# Mutating a nanobody against a bacterial luciferase-like domain

A tryptophan in a loop is the landmark of this site on the target, a bacterial luciferase-like domain-containing protein. The site also takes in a highly charged helix, a stretch of strand and several aliphatic side chains.

Target sequence: MEQLGKTTRPIGIHSPGFVATTDAEAQETLWPHYQTMFGRLGRERGWLPTTKDRYLEEIHHGSLYVGSPETVAKKIATTMRDLKIQRFDMKYSTGPVPHQALLTCIQLYGEKVIPMVHELLKA

Starting nanobody (VHH): EVQLVESGGGLVQAGGSLRLSCAASGSLRLMRYMGWYRQAPGKQRVVVASISRSGFIEYSNSVKGRFTISRDNAKNTVYLQMNSLKPEDTAVYYCWLFNYNDREYWGQGTQVTVSS

Modelled complex:
């Protein structure tokens, strides 16, 4: 029905994530920092306690983009198709991740994840 | 914009049951969680139960085994079946929705009062 003669903006999300060489490395590196950040916030906001089960559920089925470049790229592409969004930004600053691990994450995201997402969305 | 409308609250004797409903409308494409919080007078609003977009369910320890959250996706509605109610369950119960951009939406609340 709606014809848009007005300004239309792309729909996007930005979600926490962390990229490392392997899924296991990414999950293990981020977990203690995720737990610290969200444990503190959850107590202040009345959320359920942060558990490993919910962390893994968020990684596998939720809004936490953690893993190897291939795993993360596939999840981002799936999310963008399922939610019909045009823009995805990763929030790298979830918790006090060590500086070198963060720099490596940013490099893998830009050099491997982003190009893979573009290729996956062409399919 | 998201609107949440709760119903089903009321006065009930200890040991009784109530079923709360929350109908969601508006821009629901980015929904990530829906759930129920409650707030007793002078207390912080705290979670009771949540259900994720994928169907992952969690309960606070105080209600496990007594309360059941469920969702009807066709109606965009979540339910909270509350059994074996206790006076300490007395509170305003709020429907809650959390989306992929970390936005929270709240219903206006429905009072549940459990008499001894």
């Amino acid at each position: 029905m709606e014809q848009l003669g007005k300004t239309t903006r792309p729909i996007g999300i930005h979600s926490p994530g962390f990229v490392a060489t392997t899924d296991a490395e990414a999950q293990e590196t981020l977990w203690p920092h995720y737990q610290t950040m969200f444990g503190r916030l959850g107590r202040e906001r009345g959320w359920l306690p942060t558990t490993k089960d919910r962390y893994l559920e968020e990684i596998h089925h939720g809004s936490l983009y953690v893993g190897s470049p291939e795993t993360v790229a596939k999840k981002i592409a799936t999310t963008m198709r399922d939610l019909k969004i045009q823009r995805f930004d990763m929030k790298y600053s979830t918790g006090p991740v060590p500086h070198q691990a963060l720099l490596t994450c940013i490099q893998l995201y830009g050099e491997k994840v982003i190009p893979m997402v573009h290729e996956l969305l062409k399919a | 914009e998201v609107q949440l409308v709760e119903s089903g609250g009321g006065l009930v004797q200890a040991g009784g049951s109530l079923r709360l409903s929350c109908a969601a409308s508006g821009s629901l494409r980015l929904m990530r969680y829906m759930g129920w919080y409650r707030q007793a007078p002078g207390k912080q609003r705290v979670v009771v139960a949540s259900i994720s977009r994928s169907g992952f369910i969690e309960y606070s320890n105080s209600v496990k085994g007594r309360f059941t959250i469920s969702r009807d996706n066709a109606k965009n509605t979540v339910y909270l079946q509350m059994n074996s109610l206790k006076p300490e369950d007395t509170a305003v119960y709020y429907c809650w929705l959390f989306n992929y951009n970390d936005r929270e939406y709240w219903g206006q609340g429905t009072q549940v009062t459990v008499s001894s």

Every complex here is a model, so structures and binding outcomes alike are predicted, not measured. Residues are numbered sequentially along each chain, with no antibody scheme. Each trial modifies the current lead, which at first is the starting nanobody.

## Trial 1: Ser50Asp and Tyr59Leu

Binder Ser50 and Tyr59, both in CDR2, only graze target Leu48. The double mutant ranks lower. Asp50 forms a salt bridge with target Arg54, while Leu59 stays marginal. The cost of desolvating the new charge may outweigh the bridge, but either mutation could be responsible.

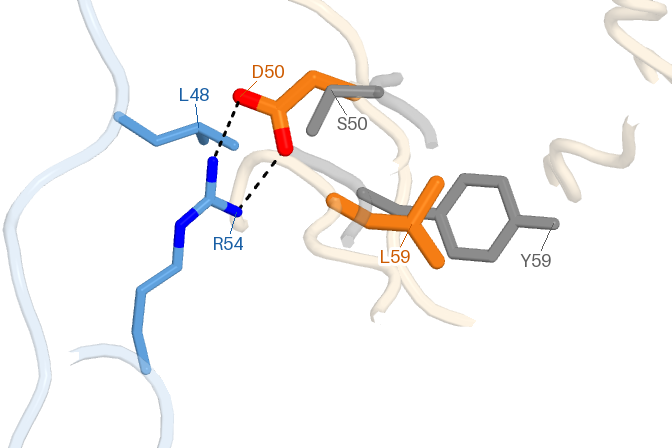
Ser50Asp and Tyr59Leu near target Leu48 and Arg54, with old side chains gray, new ones orange and target residues blue. In every panel, a dashed line is a polar contact in that particular model; some don't hold up in repeat predictions, and the text doesn't count them.

## Trial 2: Asn99Asp

Asn99 in the binder's CDR3 has no lasting contact with the target. Making it acidic is predicted to be harmless, though no improvement, so the lead stands. Asp99 finds no partner either, which probably explains the indifference.

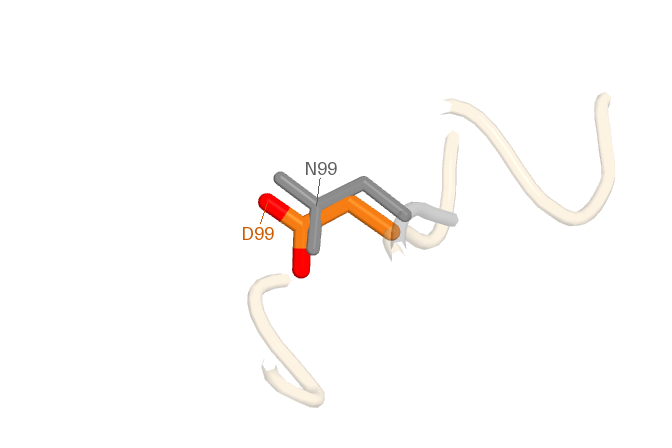
Asn99Asp, with no target residue near enough to show.

## Trial 3: Ser50Val

Binder Ser50, at the fringe of target Leu48, becomes a branched hydrophobic residue. The mutation is computed to be unfavorable. Val50 makes no stable target contact, so it apparently gives up a small polar side chain without earning any packing.

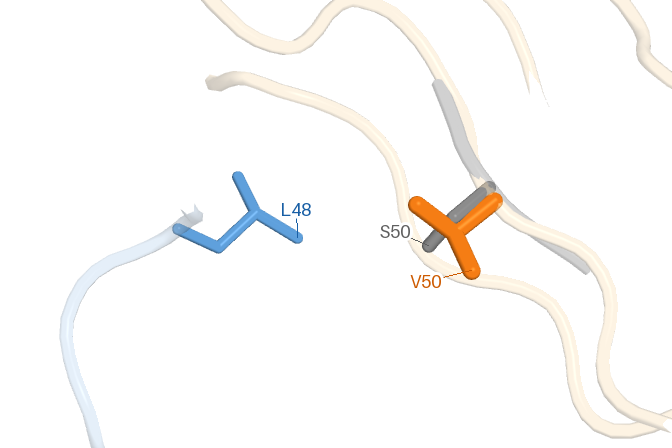
Ser50Val beside target Leu48.

## Trial 4: Tyr59Gly

This mutation removes the side chain of binder Tyr59, a residue that just brushes target Leu48. The result is a poorer predicted binder. Gly59 keeps the same faint contact, so the interface offers no explanation. Glycine may loosen the nanobody's own backbone.

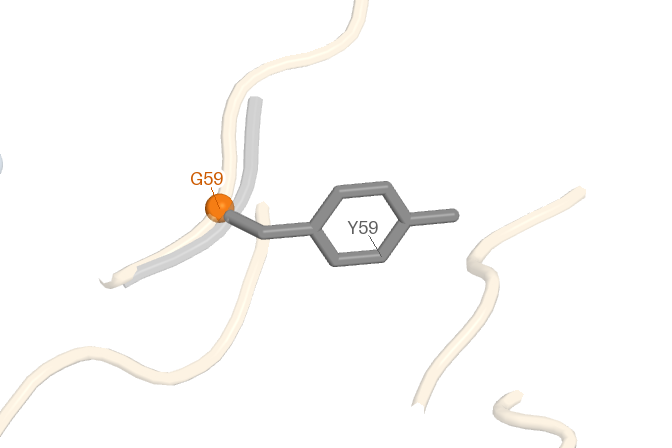
Tyr59Gly, with no target residue close enough to draw.

## Trial 5: Arg29Val and Tyr33Lys

In CDR1, Arg29 lies against target Leu83 and hydrogen-bonds to its backbone, while Tyr33 rests on target Glu58 and hydrogen-bonds to it. Together the mutations are expected to reduce affinity.

Lys33 makes a salt bridge with target Glu58, and binder Gln44 gains a bond to the backbone of target Arg43. However, Val29 hardly reaches Leu83, and binder Leu30 and Phe56 lose their packing against target Leu83 and Arg54, respectively. The new polar contacts seem not to repay these losses.

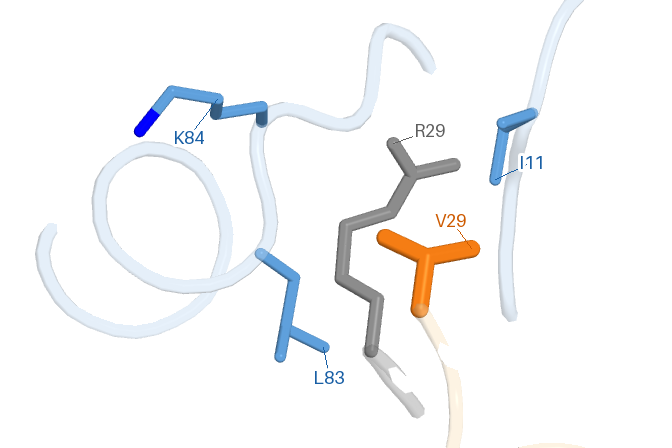
Arg29Val near target Ile11, Leu83 and Lys84.

## Trial 6: Arg29Ile

Binder Arg29, with its packing and backbone hydrogen bond at target Leu83, now changes alone. The variant ranks lower. Ile29 still leans on Leu83, but its side chain cannot donate a hydrogen bond, which may matter in this particular lead.

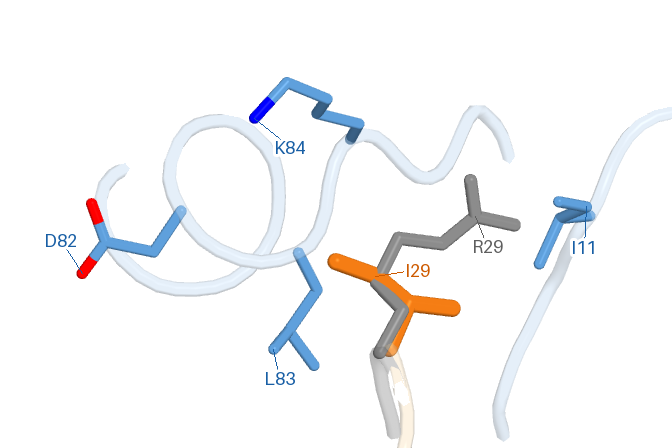
Arg29Ile with target Ile11, Asp82, Leu83 and Lys84.

## Trial 7: Tyr100Gly and Asn101Ser

In CDR3, Tyr100 sits against target Ile13, Ser63 and Leu83. Its neighbor Asn101 also touches Ile13 and hydrogen-bonds to the backbone of target Gly12 and His14. Shrinking both is predicted to be very harmful. The variant cannot be placed reliably on the target, which suggests that the pair acts as an anchor, although their separate shares are unknown.

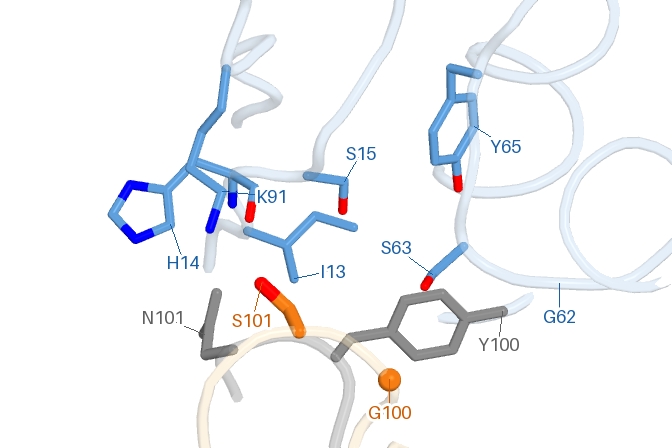
Tyr100Gly and Asn101Ser laid onto the lead's pose, near target Ile13, His14, Ser63 and Tyr65.

## Trial 8: Arg32His and Tyr59Leu

Arg32 in CDR1 forms a salt bridge with target Glu58 and both touches and hydrogen-bonds to target Ser63. Binder Tyr59 merely skims target Leu48. This variant ranks far lower, and no trustworthy pose emerges. Histidine is shorter and mostly neutral, so a lost salt bridge is a plausible cause, but Leu59 may contribute.

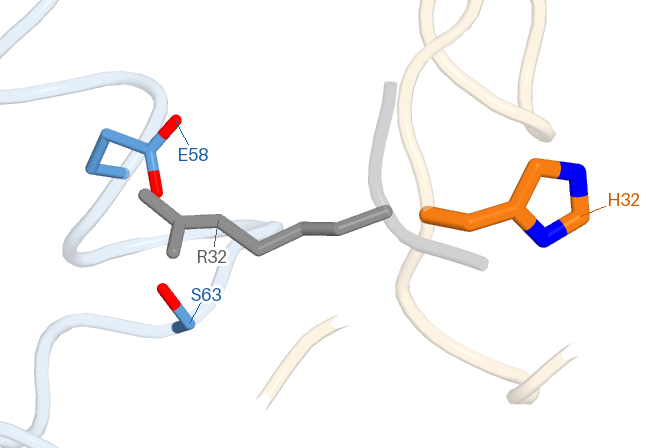
Arg32His superimposed on the lead's pose, beside target Glu58 and Ser63.

## Trial 9: Tyr100Trp and Asp102Asn

Binder Tyr100 covers target Ile13, Ser63 and Leu83, and nearby Asp102 makes a salt bridge with target Lys91. The double mutant is a better predicted binder and becomes the current lead.

Trp100 lies against target Gly62, Ser63 and Leu83 and hydrogen-bonds to target Tyr65, and binder Phe56 gains packing with target Asp53. Asn102 loses the bridge and only grazes target His14, while binder Asn101 lets go of target Gly12 and Ile13. A broad indole with an NH donor plausibly suits this partly hydrophobic patch, though neither mutation is tested alone.

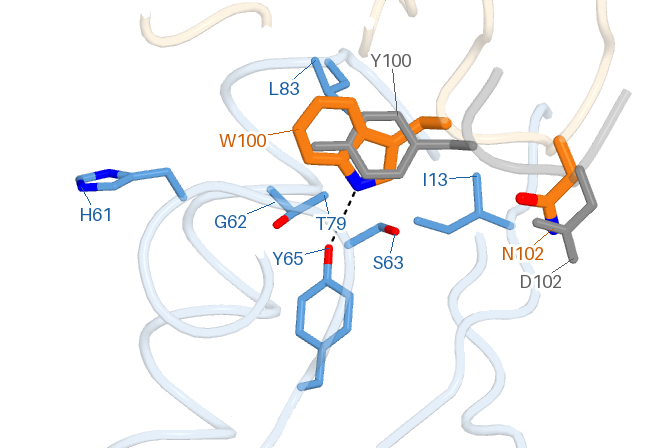
Tyr100Trp and Asp102Asn, with target residues including Ile13, Gly62, Ser63, Tyr65 and Leu83.

## Trial 10: Ser52Asn and Glu104Asp

Ser52 in CDR2 scarcely reaches target Glu57, and Glu104 in CDR3 has no regular partner. The pair is expected to enhance affinity, and both mutations carry forward. Asn52 now rests against Glu57 and hydrogen-bonds to it, while Asp104 remains unengaged in this model. The amide's longer reach is a likely reason, but the two effects are not separated.

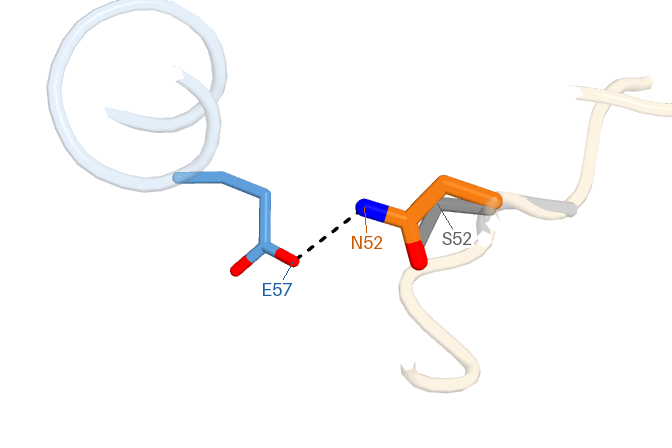
Ser52Asn next to target Glu57.

## Trial 11: Phe98Asn

Phe98 in CDR3 makes no persistent target contact. Replacing it is predicted to be helpful, and Asn98 joins the current lead.

Asn98 does not engage the target either. Instead, binder Asn101 gains hydrogen bonds to the backbone of target Gly12 and His14 and packing against Ile13, while binder Arg32 loses its packing against target Ser63. The benefit is probably indirect, with CDR3 settling better along the target strand.

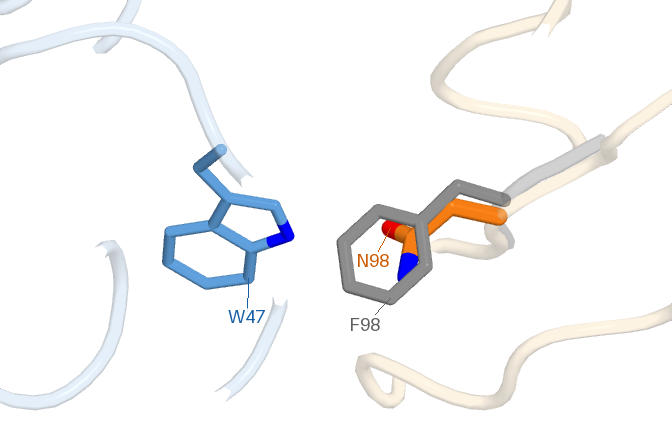
Phe98Asn with target Trp47.

## Trial 12: Arg29Lys

In the current lead, Arg29 lies across target Leu83 and Lys84 and bonds to the Leu83 backbone. Lysine ranks about level and is not adopted. It makes only glancing contact with target Ile11, Leu83 and Lys84, so arginine's closer contacts appear dispensable here.

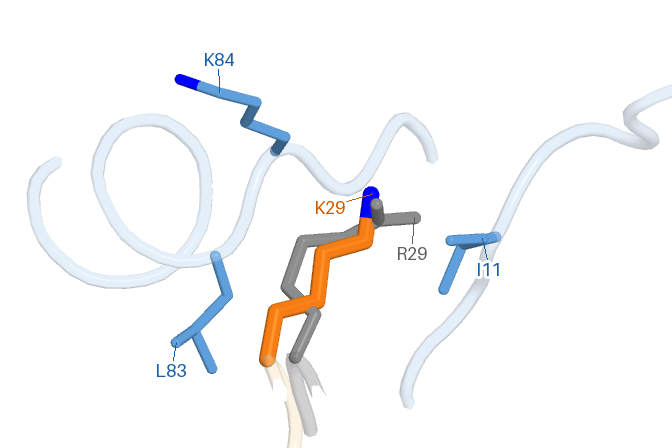
Arg29Lys near target Ile11, Leu83 and Lys84.

## Trial 13: Arg29Val

Binder Arg29, the partner of target Leu83 and Lys84, now loses both length and charge. The mutation is computed to be neutral, leaving the lead unchanged. Val29 touches Leu83 without the hydrogen bond. Since the similar isoleucine ranks lower in trial 6, the intervening mutations may have made this position less important.

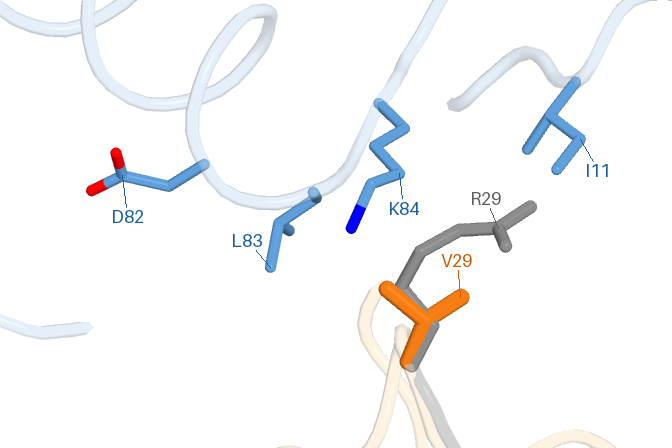
Arg29Val with target Ile11, Asp82, Leu83 and Lys84.

## Trial 14: Arg29Tyr and Phe56Arg

Binder Arg29 contacts target Leu83 and Lys84, while Phe56 in CDR2 lies along helical target residues Asp53, Arg54 and Glu57. The combination ranks about the same and is not kept.

Tyr29 shifts onto target Ile11. Arg56 rests against Glu57 but brings its positive charge near Arg54. Binder Ser50 gains packing with target Trp47, whereas binder Tyr33 loses it with target Glu58, as does the binder's own Glu58 with target Arg54. Gains and losses may cancel.

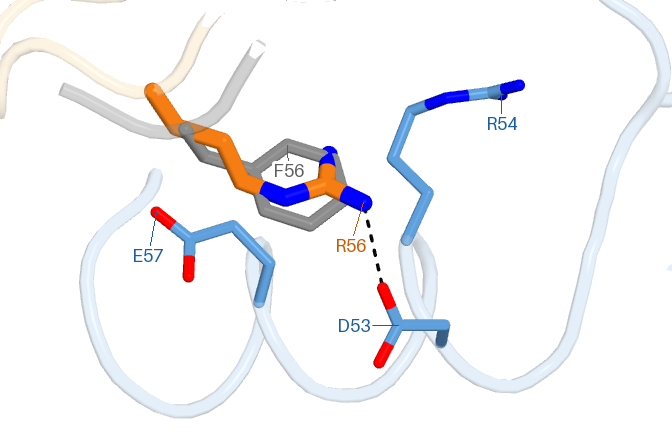
Phe56Arg beside target Asp53, Arg54 and Glu57.

## Trial 15: Arg29Ala and Asp104Glu

Binder Arg29 meets target Leu83 and Lys84, and in the current lead Asp104 has a salt bridge with target Arg45. Mutating both is computed to be unfavorable. Ala29 hardly reaches Leu83, and Glu104 loses the bridge despite keeping its charge. Binder Phe56 also leaves target Asp53, although Arg32 regains packing with target Ser63. Side-chain length may matter at either mutated position.

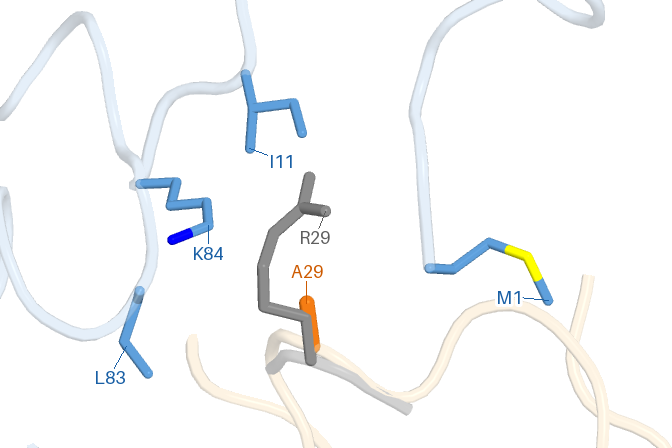
Arg29Ala near target Met1, Ile11, Leu83 and Lys84.

## Trial 16: Trp100Tyr and Asn101Gly

Binder Trp100 now contacts target Ile13, Gly62, Ser63, Thr79 and Leu83 and bonds to Tyr65. Binder Asn101 holds the target strand from Gly12 to His14. The variant is a far poorer predicted binder.

Tyr100 keeps much of the packing and the Tyr65 bond, but Gly101 retains only a faint contact with His14. This points to the lost asparagine, although the smaller ring may also cost something.

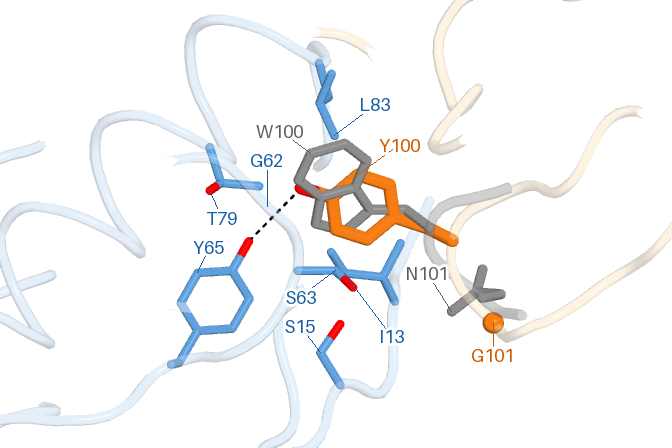
Trp100Tyr and Asn101Gly, with target residues including Ile13, Ser63, Tyr65, Thr79 and Leu83.

## Trial 17: Arg32Tyr and Tyr33Met

Binder Arg32 and Tyr33 converge on target Glu58 through a salt bridge and a hydrogen bond, and Arg32 also bonds to target Ser63. Replacing them is expected to reduce affinity sharply.

Tyr32 hydrogen-bonds to that glutamate and lies against it and target Gly62, while Met33 only skims target Arg54 and Glu58. Binder Arg29 loses target Lys84, and Gln44 loses its bond to the backbone of target Glu44. Neutral residues likely serve this carboxylate less well than a pair that includes a positive charge.

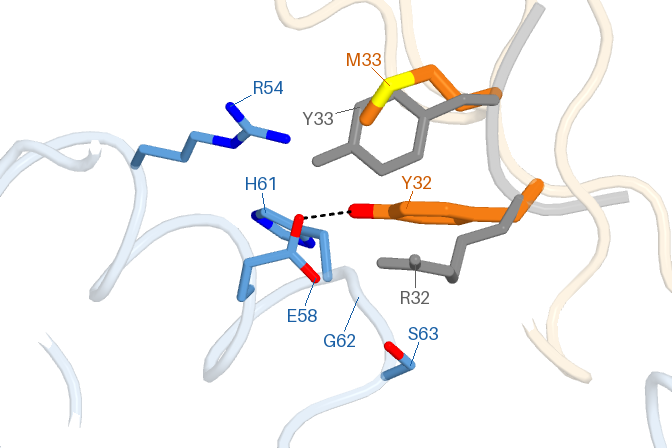
Arg32Tyr and Tyr33Met with target Arg54, Glu58, His61, Gly62 and Ser63.

## Trial 18: Ser54His and Tyr59Asn

In CDR2, Ser54 hydrogen-bonds to target Glu57 and touches His61, while Tyr59 grazes target Leu48. The mutations are predicted to be harmless, with no gain to carry forward. His54 keeps the His61 contact without the hydrogen bond, and Asn59 stays peripheral. That bond may be expendable because binder Asn52 also serves Glu57.

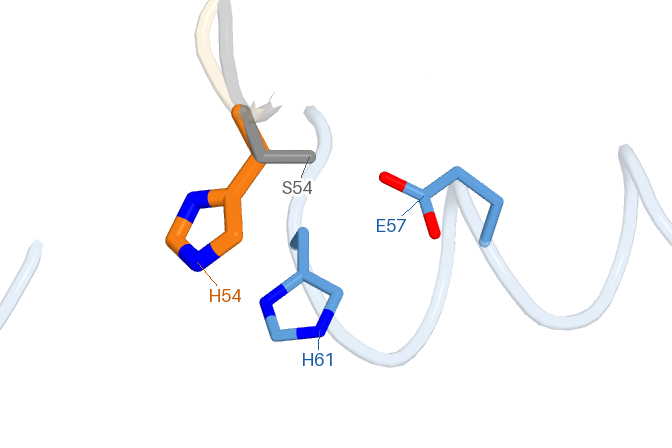
Ser54His beside target Glu57 and His61.

## Trial 19: Arg32Lys and Phe56Asn

Binder Arg32 engages target Glu58 and Ser63, and Phe56 covers target Asp53, Arg54 and Glu57. This variant ranks lower.

Lys32 preserves the salt bridge and hydrogen bond, but Asn56 touches only Glu57. Binder Ser54 loses its bond to Glu57 and binder Glu58 its packing against Arg54, although binder Tyr37 and Ser50 gain packing with target Trp47. Thinner coverage of the helix is a plausible cause, but lysine cannot be cleared.

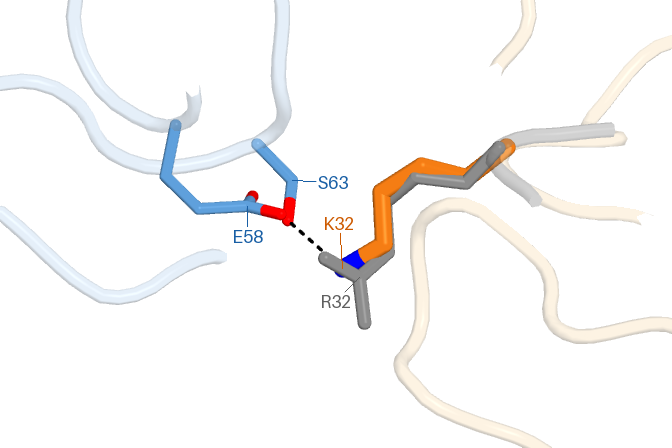
Arg32Lys next to target Glu58 and Ser63.

## The final design and what the target favors

The best design is the lead from trial 11, carrying Ser52Asn, Phe98Asn, Tyr100Trp, Asp102Asn and Glu104Asp. It ranks far higher than the start, and its interface is predicted with confidence.

Final sequence: EVQLVESGGGLVQAGGSLRLSCAASGSLRLMRYMGWYRQAPGKQRVVVASINRSGFIEYSNSVKGRFTISRDNAKNTVYLQMNSLKPEDTAVYYCWLNNWNNRDYWGQGTQVTVSS

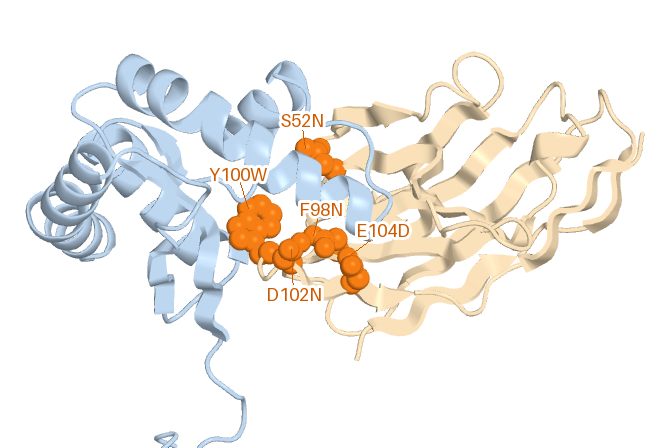
The final complex, with the target pale blue, the binder pale orange and side chains that differ from the start as orange spheres.

The predictions favor a large aromatic at binder position 100, with tryptophan covering the patch around target Ile13 and Leu83, and an asparagine at 101 to bond to the target strand's backbone. They also favor a positive charge at 32 alongside Tyr33, both facing target Glu58. Binder Asn52, Phe56 and Glu58 supply hydrogen bonding, packing and a salt bridge along the same target helix.

In support, asparagine is preferred over phenylalanine at binder position 98, and the short acid at 104 pairs with target Arg45. Framework Tyr37, Gln44, Val46 and Val47 meet the region around target Trp47, though no trial tests them. Binder positions 29, 54 and 99 tolerate some change, with 29 apparently depending on its background.

The predictions argue most against shrinking 100 and 101 together and against variants that neutralize 32. They also disfavor valine at 50 and glycine at 59, and they caution against counting a new salt bridge as a gain in itself.